# Mutating a minibinder against a Hexamitinae peptidylprolyl isomerase

The target is a peptidylprolyl isomerase from Hexamitinae.

Target sequence: MPFPRNLARKAAKQPKAPTVVKTLIKASENTACPKPGQFVTVHYTGTLSTGQKFDSSRDRKEPFEFQVGVGQVIEGWDQEVLKMTIGERSKLIIPWQMAYGAEGMPPVIPARSNLTFDVELISVSDEQLQKHDHQHGEDCGCSH

Starting binder sequence: SSYYFNYGGGALIPPSWFKDFSEEEIEEFVNFYMKRYKLEEKVSKEEMKKMVKEMKEKALKSQ

Computed backbone of the complex, before any changes:
């Protein structure tokens, strides 16, 4: 006799993947979105669920550039910045599973912290325009 | 220009995180960062703490 496959466990017991909630702050007339591997330049402000600010590029008065879609930033950013258009400003509520996870990143990010970001996408480039000059590991860039 | 802390392919950490760290908070951050990015065989804890202290000093001077 054929044994029926039990698919009910998959549908009933597996939690749905947590998702980012994106809310538009400022629309853009551009339709272009970044592609994975491109360099994006943003301004952002990050807050804990308590409302406490933990980071802001605006306080430094310098936009932040990163390579999107390659794991340089938390997963929630890598997914949602790819969906933003140039000039868009949006609020991202990122579940902890797509941020710093169950352990967080003490002492700044507690365990299981949902994070709120105000992110503005300023520009997209195929080339890195800013250098992150602070990479330790004195041998990593010195090949001859 | 702005600089972010990074080591061995670990995530970029903004300099503002370090500004108010106590010695205990530096220890806690270094322990978690090295474990999360599997850096224990690549850099000593003492060396990583030194790098974080340097970032803290730079962040304080940029105020």
């Amino acid at each position: 006799m054929p044994f029926p496959r039990n698919l009910a466990r998959k549908a009933a017991k597996q939690p749905k993947a947590p998702t980012v909630v994106k809310t538009l702050i400022k629309a853009s007339e551009n339709t272009a979105c970044p592609k994975p591997g491109q360099f994006v330049t943003v301004h952002y402000t990050g807050t804990l669920s308590t409302g406490q600010k933990f980071d802001s590029s605006r306080d430094r008065k310098e936009p932040f550039e990163f390579q999107v879609g390659v794991g340089q930033v938390i997963e929630g950013w890598d997914q949602e910045v790819l969906k933003m258009t140039i000039g868009e400003r949006s609020k991202l509520i990122i579940p902890w599973q797509m941020a710093y996870g169950a352990e967080g990143m003490p002492p700044v990010i507690p365990a299981r912290s949902n994070l709120t970001f105000d992110v503005e996408l300023i520009s997209v480039s195929d080339e890195q325009l800013q250098k992150h000059d602070h990479q330790h590991g004195e041998d990593c860039g010195c090949s001859h | 220009s702005s600089y972010y802390f990074n080591y061995g392919g670990g995530a970029l950490i903004p300099p503002s995180w370090f500004k108010d760290f106590s010695e205990e908070e530096i220890e806690e951050f270094v322990n978690f960062y090295m474990k999360r990015y599997k850096l224990e065989e690549k850099v000593s804890k003492e060396e990583m703490k030194k790098m974080v202290k340097e970032m803290k000093e730079k962040a304080l001077k940029s105020q």

All structures and binding effects here are computed, and it would take experiments to confirm them.

## 1. M51L

M51L, in the binder's third helix, leaves predicted binding about the same. Neither methionine nor leucine makes a lasting contact with the target, so this hydrophobic exchange appears to matter little. The starting design remains the current lead.

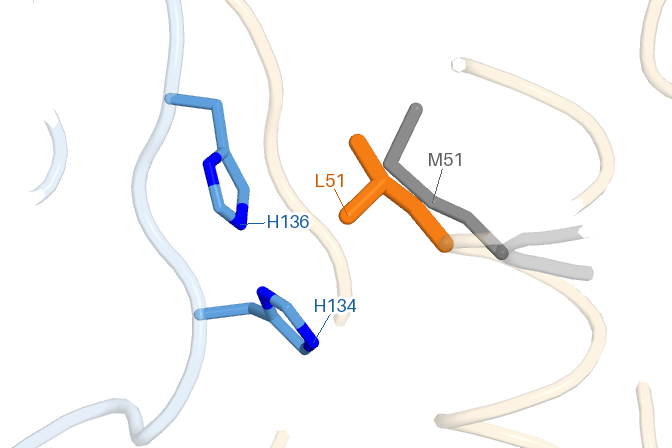
M51L near target H134 and H136, with the old side chain in gray, the new one in orange and target residues in blue. These views use one predicted model apiece and draw its polar contacts as dashes; some don't hold up in repeat predictions, and the text doesn't count them.

## 2. E47T

Also in helix 3, E47T makes no appreciable difference to predicted binding. The mutation removes a negative charge, but neither side chain engages the target consistently. It is not kept.

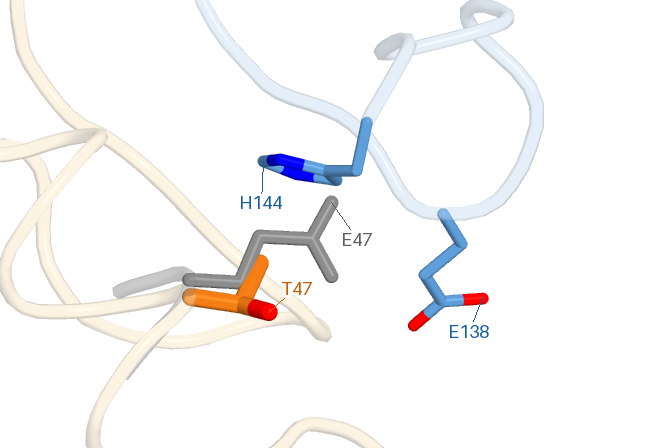
E47T with target E138 and H144.

## 3. F32S

F32S, in helix 2, gives a better predicted binder. Phenylalanine lies against target E103 and P106, while the small, polar serine keeps just the P106 contact. The binder shifts, letting its A11 rest against target Y100 and hydrogen-bond to it through the backbone, and bringing its L12 to target W77. Binder W17 loses contact with target D55, and binder R36 loses a hydrogen bond to the target G104 backbone.

A bulky aromatic ring may hinder seating against this target loop. The F32S design becomes the current lead.

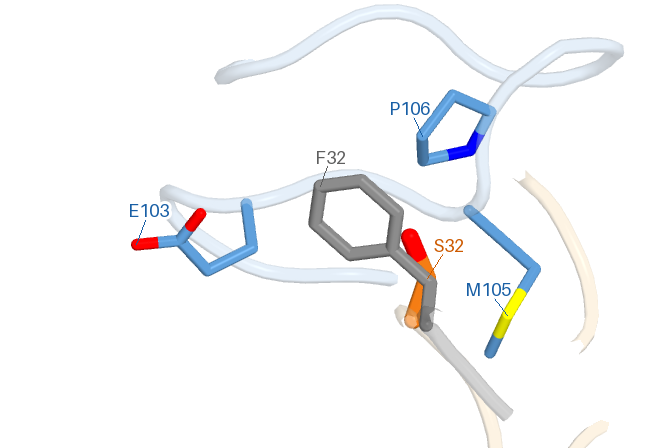
F32S beside target E103, M105 and P106.

## 4. Y33F

Adding Y33F in helix 2 is predicted to have little effect on binding. Both rings lie against target M105, suggesting that the hydroxyl is dispensable. As the binder shifts, its L12 gains a backbone hydrogen bond with target Q72 while its A11 leaves target Y100. The current lead keeps Y33.

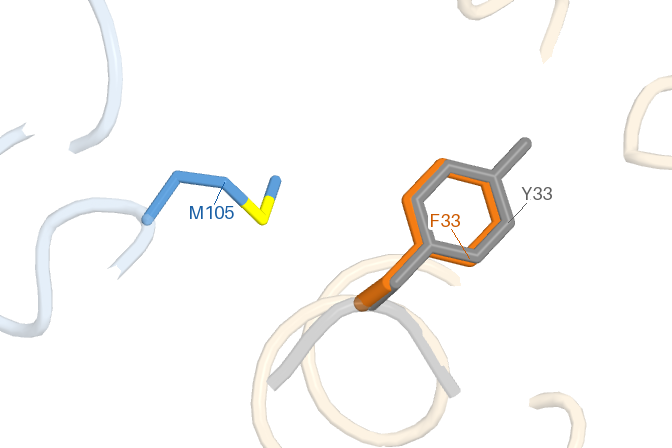
Y33F next to target M105.

## 5. S16R

S16R, in helix 1, is predicted to diminish binding sharply. In the current lead, the serine hydrogen-bonds to target R60. Arginine only grazes target G71 and V73, and the binder sits in a different orientation. A long, positive side chain probably fits poorly beside the target's own arginine, and the mutation is dropped.

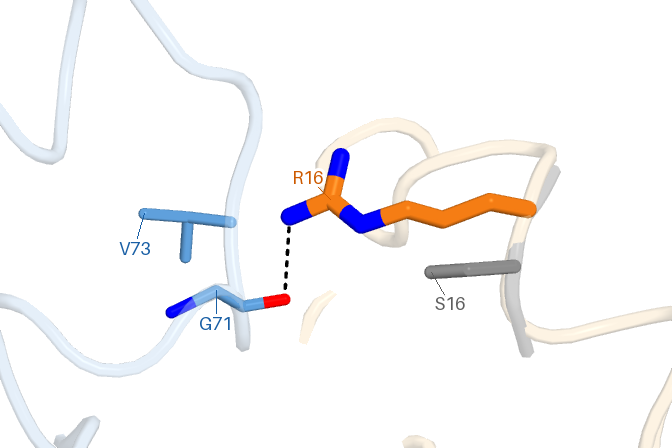
S16R with target G71 and V73, the old binder superimposed on the new pose.

## 6. E28K

With E28K in helix 2, predicted binding holds roughly steady. Glutamate rests against target P106 and P107, whereas lysine merely brushes P106. Binder R36 also loses its hydrogen bond to the target Y100 backbone. Tolerance of the reversal suggests that the sign of the charge matters little beside these prolines. The current lead is unchanged.

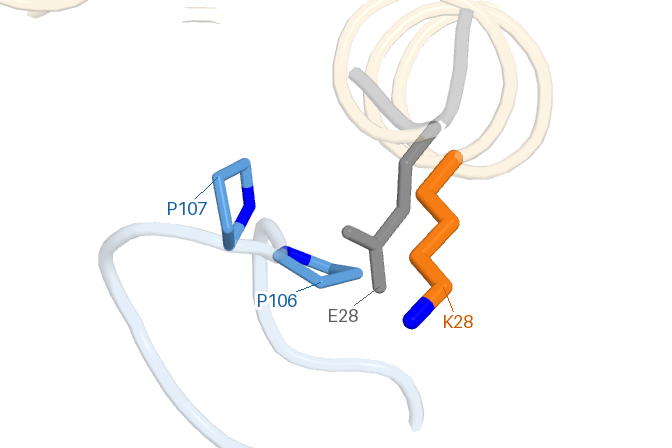
E28K beside target P106 and P107.

## 7. Y33I

The Y33I design is a poorer predicted binder. Isoleucine still meets target M105, but the binder moves, separating its A11 from target Y100 and its L12 from target W77, despite new hydrogen bonds elsewhere. Since phenylalanine is tolerated here, a flat ring may suit the methionine better than a shorter, branched side chain. Y33 stays.

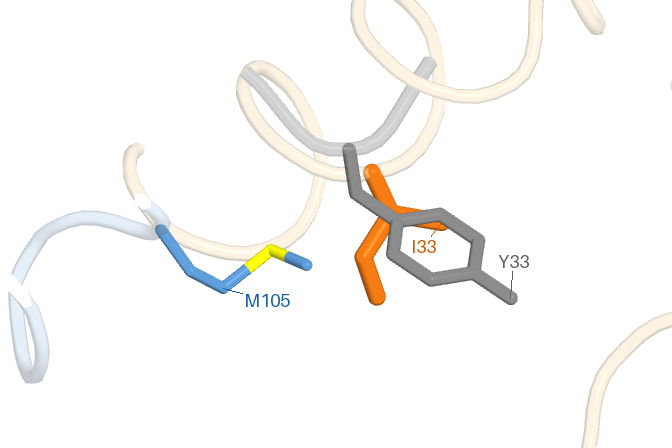
Y33I next to target M105.

## 8. S32E

S32E yields a predicted binder on a par with the current lead. Glutamate reaches beyond target P106 to M105 and E103, but puts its negative charge close to that of E103. Added contact may offset the repulsion. Both polar residues fare better here than phenylalanine, so small size alone is unlikely to explain the benefit of serine, which is retained.

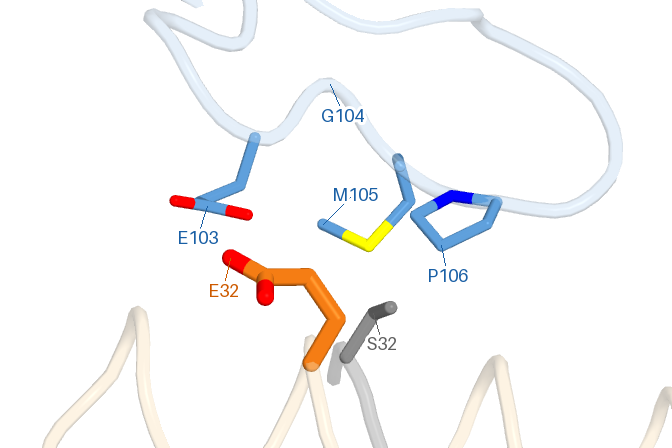
S32E with target E103, G104, M105 and P106.

## 9. W17Y

W17Y, in helix 1, makes a much poorer predicted binder. Tryptophan nestles among target F54, Y100, M105, V108 and I109. With tyrosine, the binder cannot be placed reliably, so its new contacts are unknown. The smaller ring and its polar hydroxyl probably suit this hydrophobic pocket badly. W17 is kept.

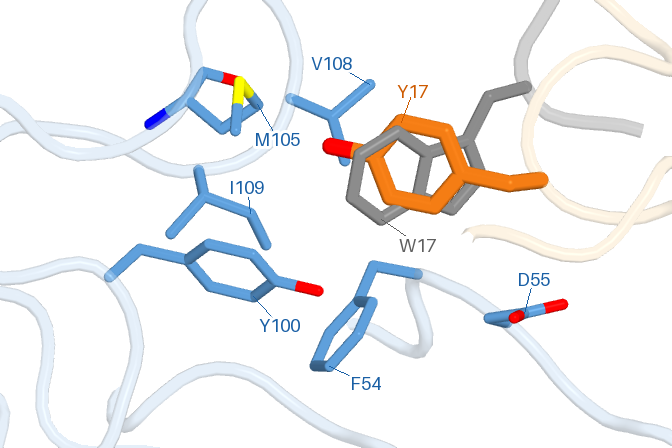
W17Y with target F54, D55, Y100, M105, V108 and I109.

## 10. W17L

At the same position, W17L is predicted to diminish binding. Leucine lies against target D55 and gives up the tryptophan's hydrophobic contacts as the binder shifts. The penalty is milder than with tyrosine, but hydrophobicity alone seems unable to replace the broad indole ring. The current lead stands.

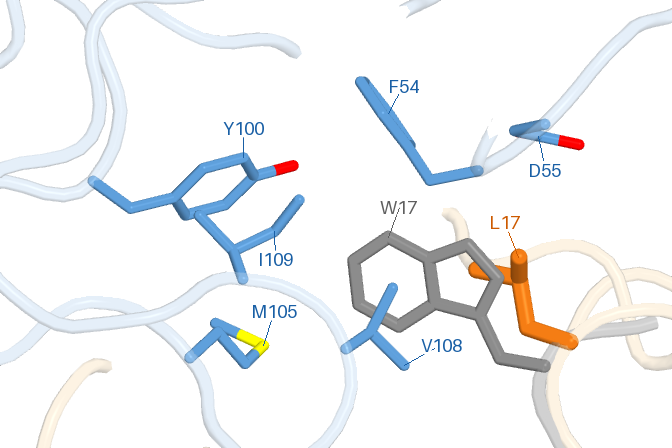
W17L with target F54, D55, Y100, M105, V108 and I109.

## 11. Y33D

Y33D is predicted to diminish binding greatly. The ring that meets target M105 gives way to a short, charged side chain, and no dependable bound arrangement emerges. Together with Y33F and Y33I, this suggests that the site needs a nonpolar surface, preferably an aromatic one. The mutation is discarded.

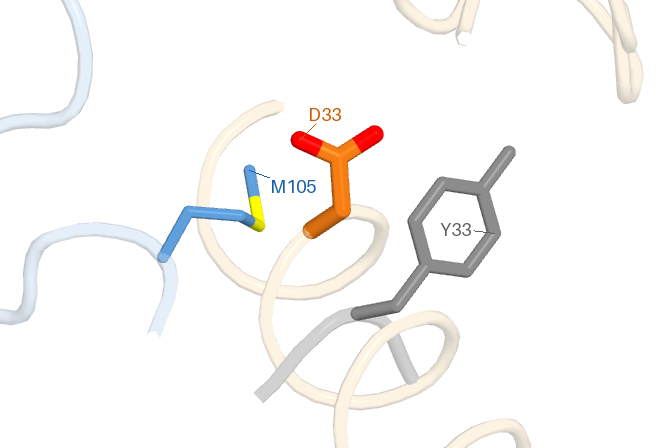
Y33D with target M105.

## 12. P14E

A poorer predicted binder results from P14E, in the loop before helix 1. Proline sits against target D55, while glutamate forms a salt bridge with target R60. The binder shifts, and its Y4 loses hydrogen bonds to target Y44 and R60 along with its contact with target F64. The salt bridge apparently cannot repay those losses, and the loop may also miss proline's rigidity. P14 stays.

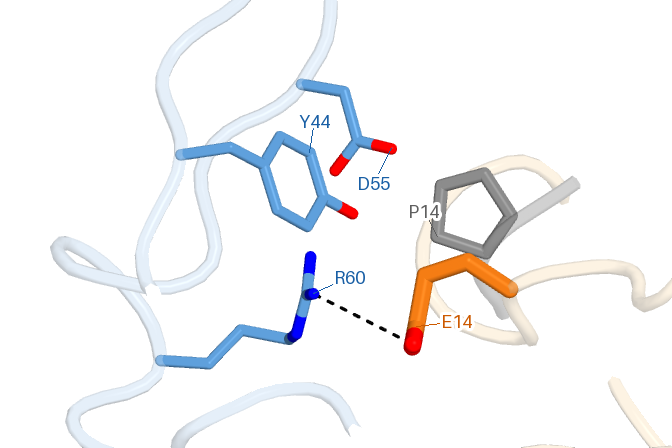
P14E near target Y44, D55 and R60.

## 13. E28I

E28I is predicted to boost binding substantially. Where glutamate touches target P106 and P107, isoleucine settles against P106. In the shifted complex, binder S2 gains a hydrogen bond to target E62, and binder L12 reaches target F66 and pairs its backbone with that of target Q72. The hydrogen bonds from binder Y4 to target Y44 and from binder A11 to target Y100 are lost.

Since lysine brings no gain here, the likely advantage is a nonpolar side chain against the proline ring. This design, carrying F32S and E28I, becomes the current lead.

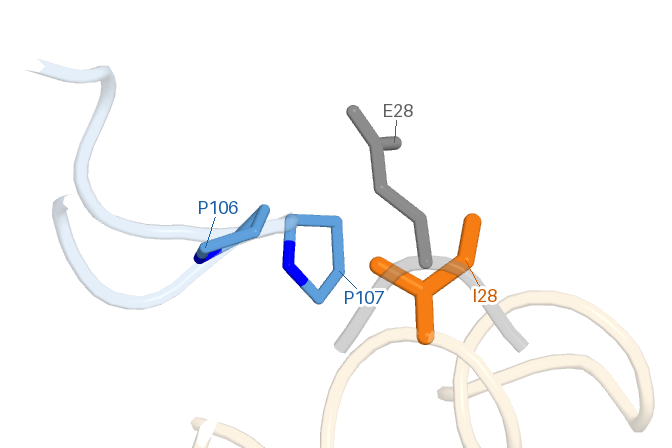
E28I beside target P106 and P107.

## 14. E23D

E23D, in helix 2, produces a far poorer predicted binder. Neither acidic residue holds a contact with the target. Elsewhere, binder S2 loses a hydrogen bond to target E62 and binder L12 loses its backbone bond with target Q72, while binder Y4 regains target Y44. These exchanges do not clearly explain so large a drop, though aspartate's weaker tendency to form helices may contribute. E23 is retained.

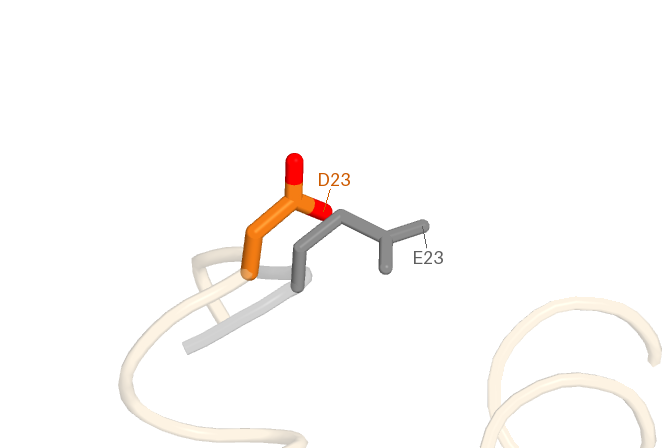
E23D, with no target residue near enough to be drawn.

## 15. S2G

Predicted binding is essentially unchanged by S2G, in the binder's N-terminal loop. Serine hydrogen-bonds to target E62 through both backbone and side chain, while glycine scarcely reaches it. Those bonds seem to add little, perhaps because water competes for them near the chain end. The current lead keeps S2.

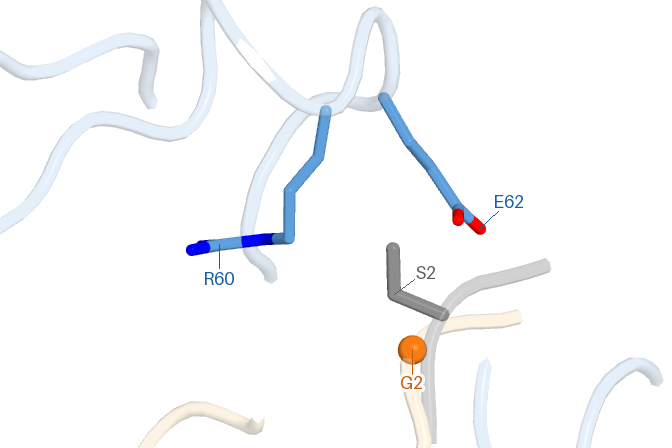
S2G near target R60 and E62.

## 16. K50N

The design with K50N in helix 3 is a poorer predicted binder. Neither residue has a persistent target contact, yet the binder shifts, pulling its L12 away from target F66 and Q72 and returning its A11 to target Y100. No direct contact accounts for the result, but asparagine may support the helix less well than lysine. The mutation is not kept.

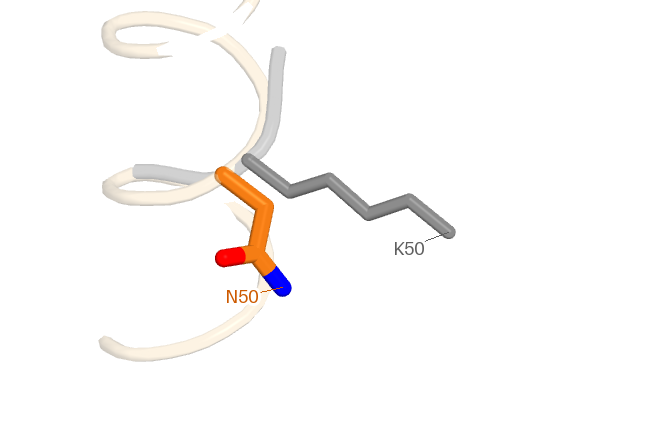
K50N, with no target residue close enough to show.

## 17. W17Y

W17Y, now made alongside F32S and E28I, is predicted to diminish binding severely. Tryptophan contacts target F54, D55, Y100, M105, V108 and I109 and hydrogen-bonds to D55. Tyrosine retains just V108. The binder shifts, and its S2 and Y4 lose hydrogen bonds to target E62 and R60, respectively. E28I does not appear to relieve the dependence on tryptophan, which stays.

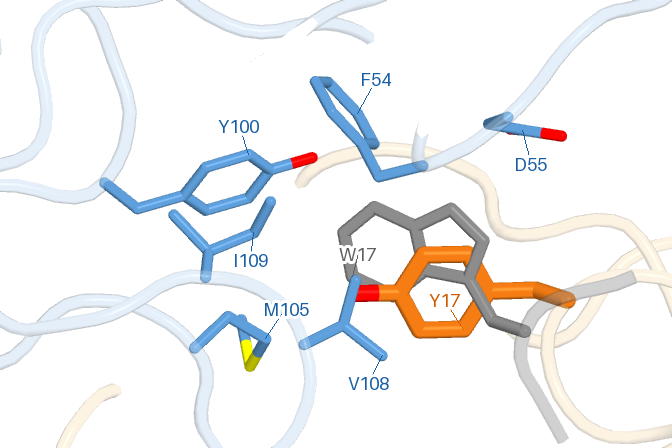
W17Y with target F54, D55, Y100, M105, V108 and I109.

## 18. L12I

L12I, in the loop before helix 1, gives a better predicted binder. Isoleucine keeps leucine's contacts with target F64 and Q72, including the backbone hydrogen bond, but gives up target F66 and H132. Binder Y4 and P15 now lie against target R60, which loses its hydrogen bond to binder S16, and binder F5 meets target Q135.

Branching closer to the backbone may shape the loop so that its other residues fit better. The mutation joins the current lead.

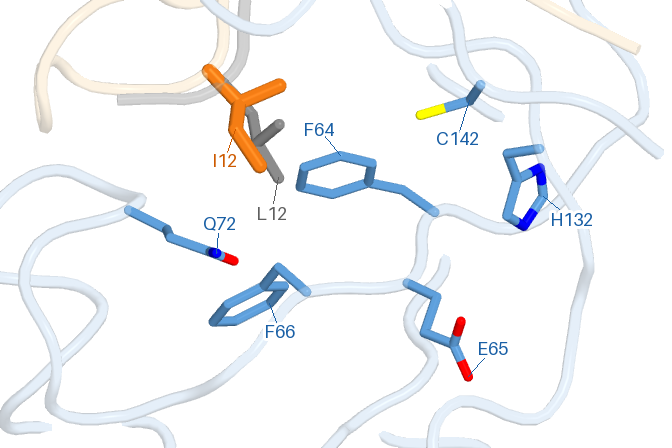
L12I with target F64, E65, F66, Q72, H132 and C142.

## The resulting design

The best design combines L12I, E28I and F32S. It is a much better predicted binder than the starting design, and its interface is modelled with confidence.

Final binder sequence: SSYYFNYGGGAIIPPSWFKDFSEEEIEIFVNSYMKRYKLEEKVSKEEMKKMVKEMKEKALKSQ

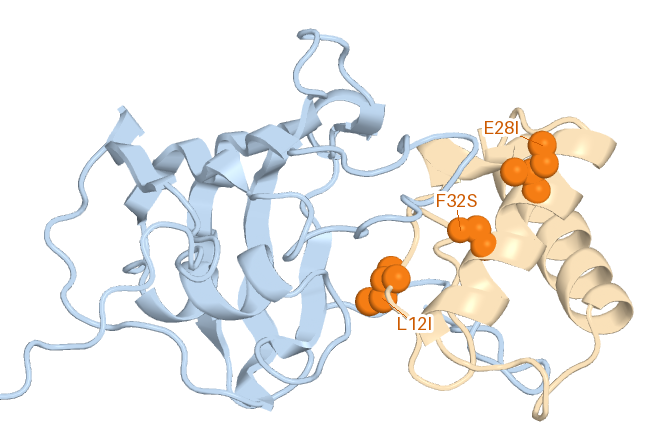
The whole final complex, with the target in pale blue, the binder in pale orange and the side chains that differ from the start as orange spheres.

## What this target wants from a binder

The predictions favor tryptophan at binder position 17, filling the pocket formed by target F54, Y100, M105, V108 and I109. Along the target's M105–P107 loop, they favor nonpolar isoleucine at binder position 28, a polar residue such as serine or glutamate at 32, and an aromatic ring at 33. In the binder's N-terminal region, they favor isoleucine at 12 against target F64 and Q72, with proline at 14 and serine at 16 beside target D55. Binder Y4, F21, F29 and R36 also line the modelled interface, though no mutation tests them.

The predictions argue against tyrosine or leucine at binder position 17, phenylalanine at 32, isoleucine and especially aspartate at 33, arginine at 16, and glutamate at 14 despite its salt bridge. Binder positions 2, 47 and 51 tolerate the mutations tried, but lacking a target contact does not make a position safe to change: predicted binding favors keeping the helix-friendly E23 and K50 over aspartate and asparagine.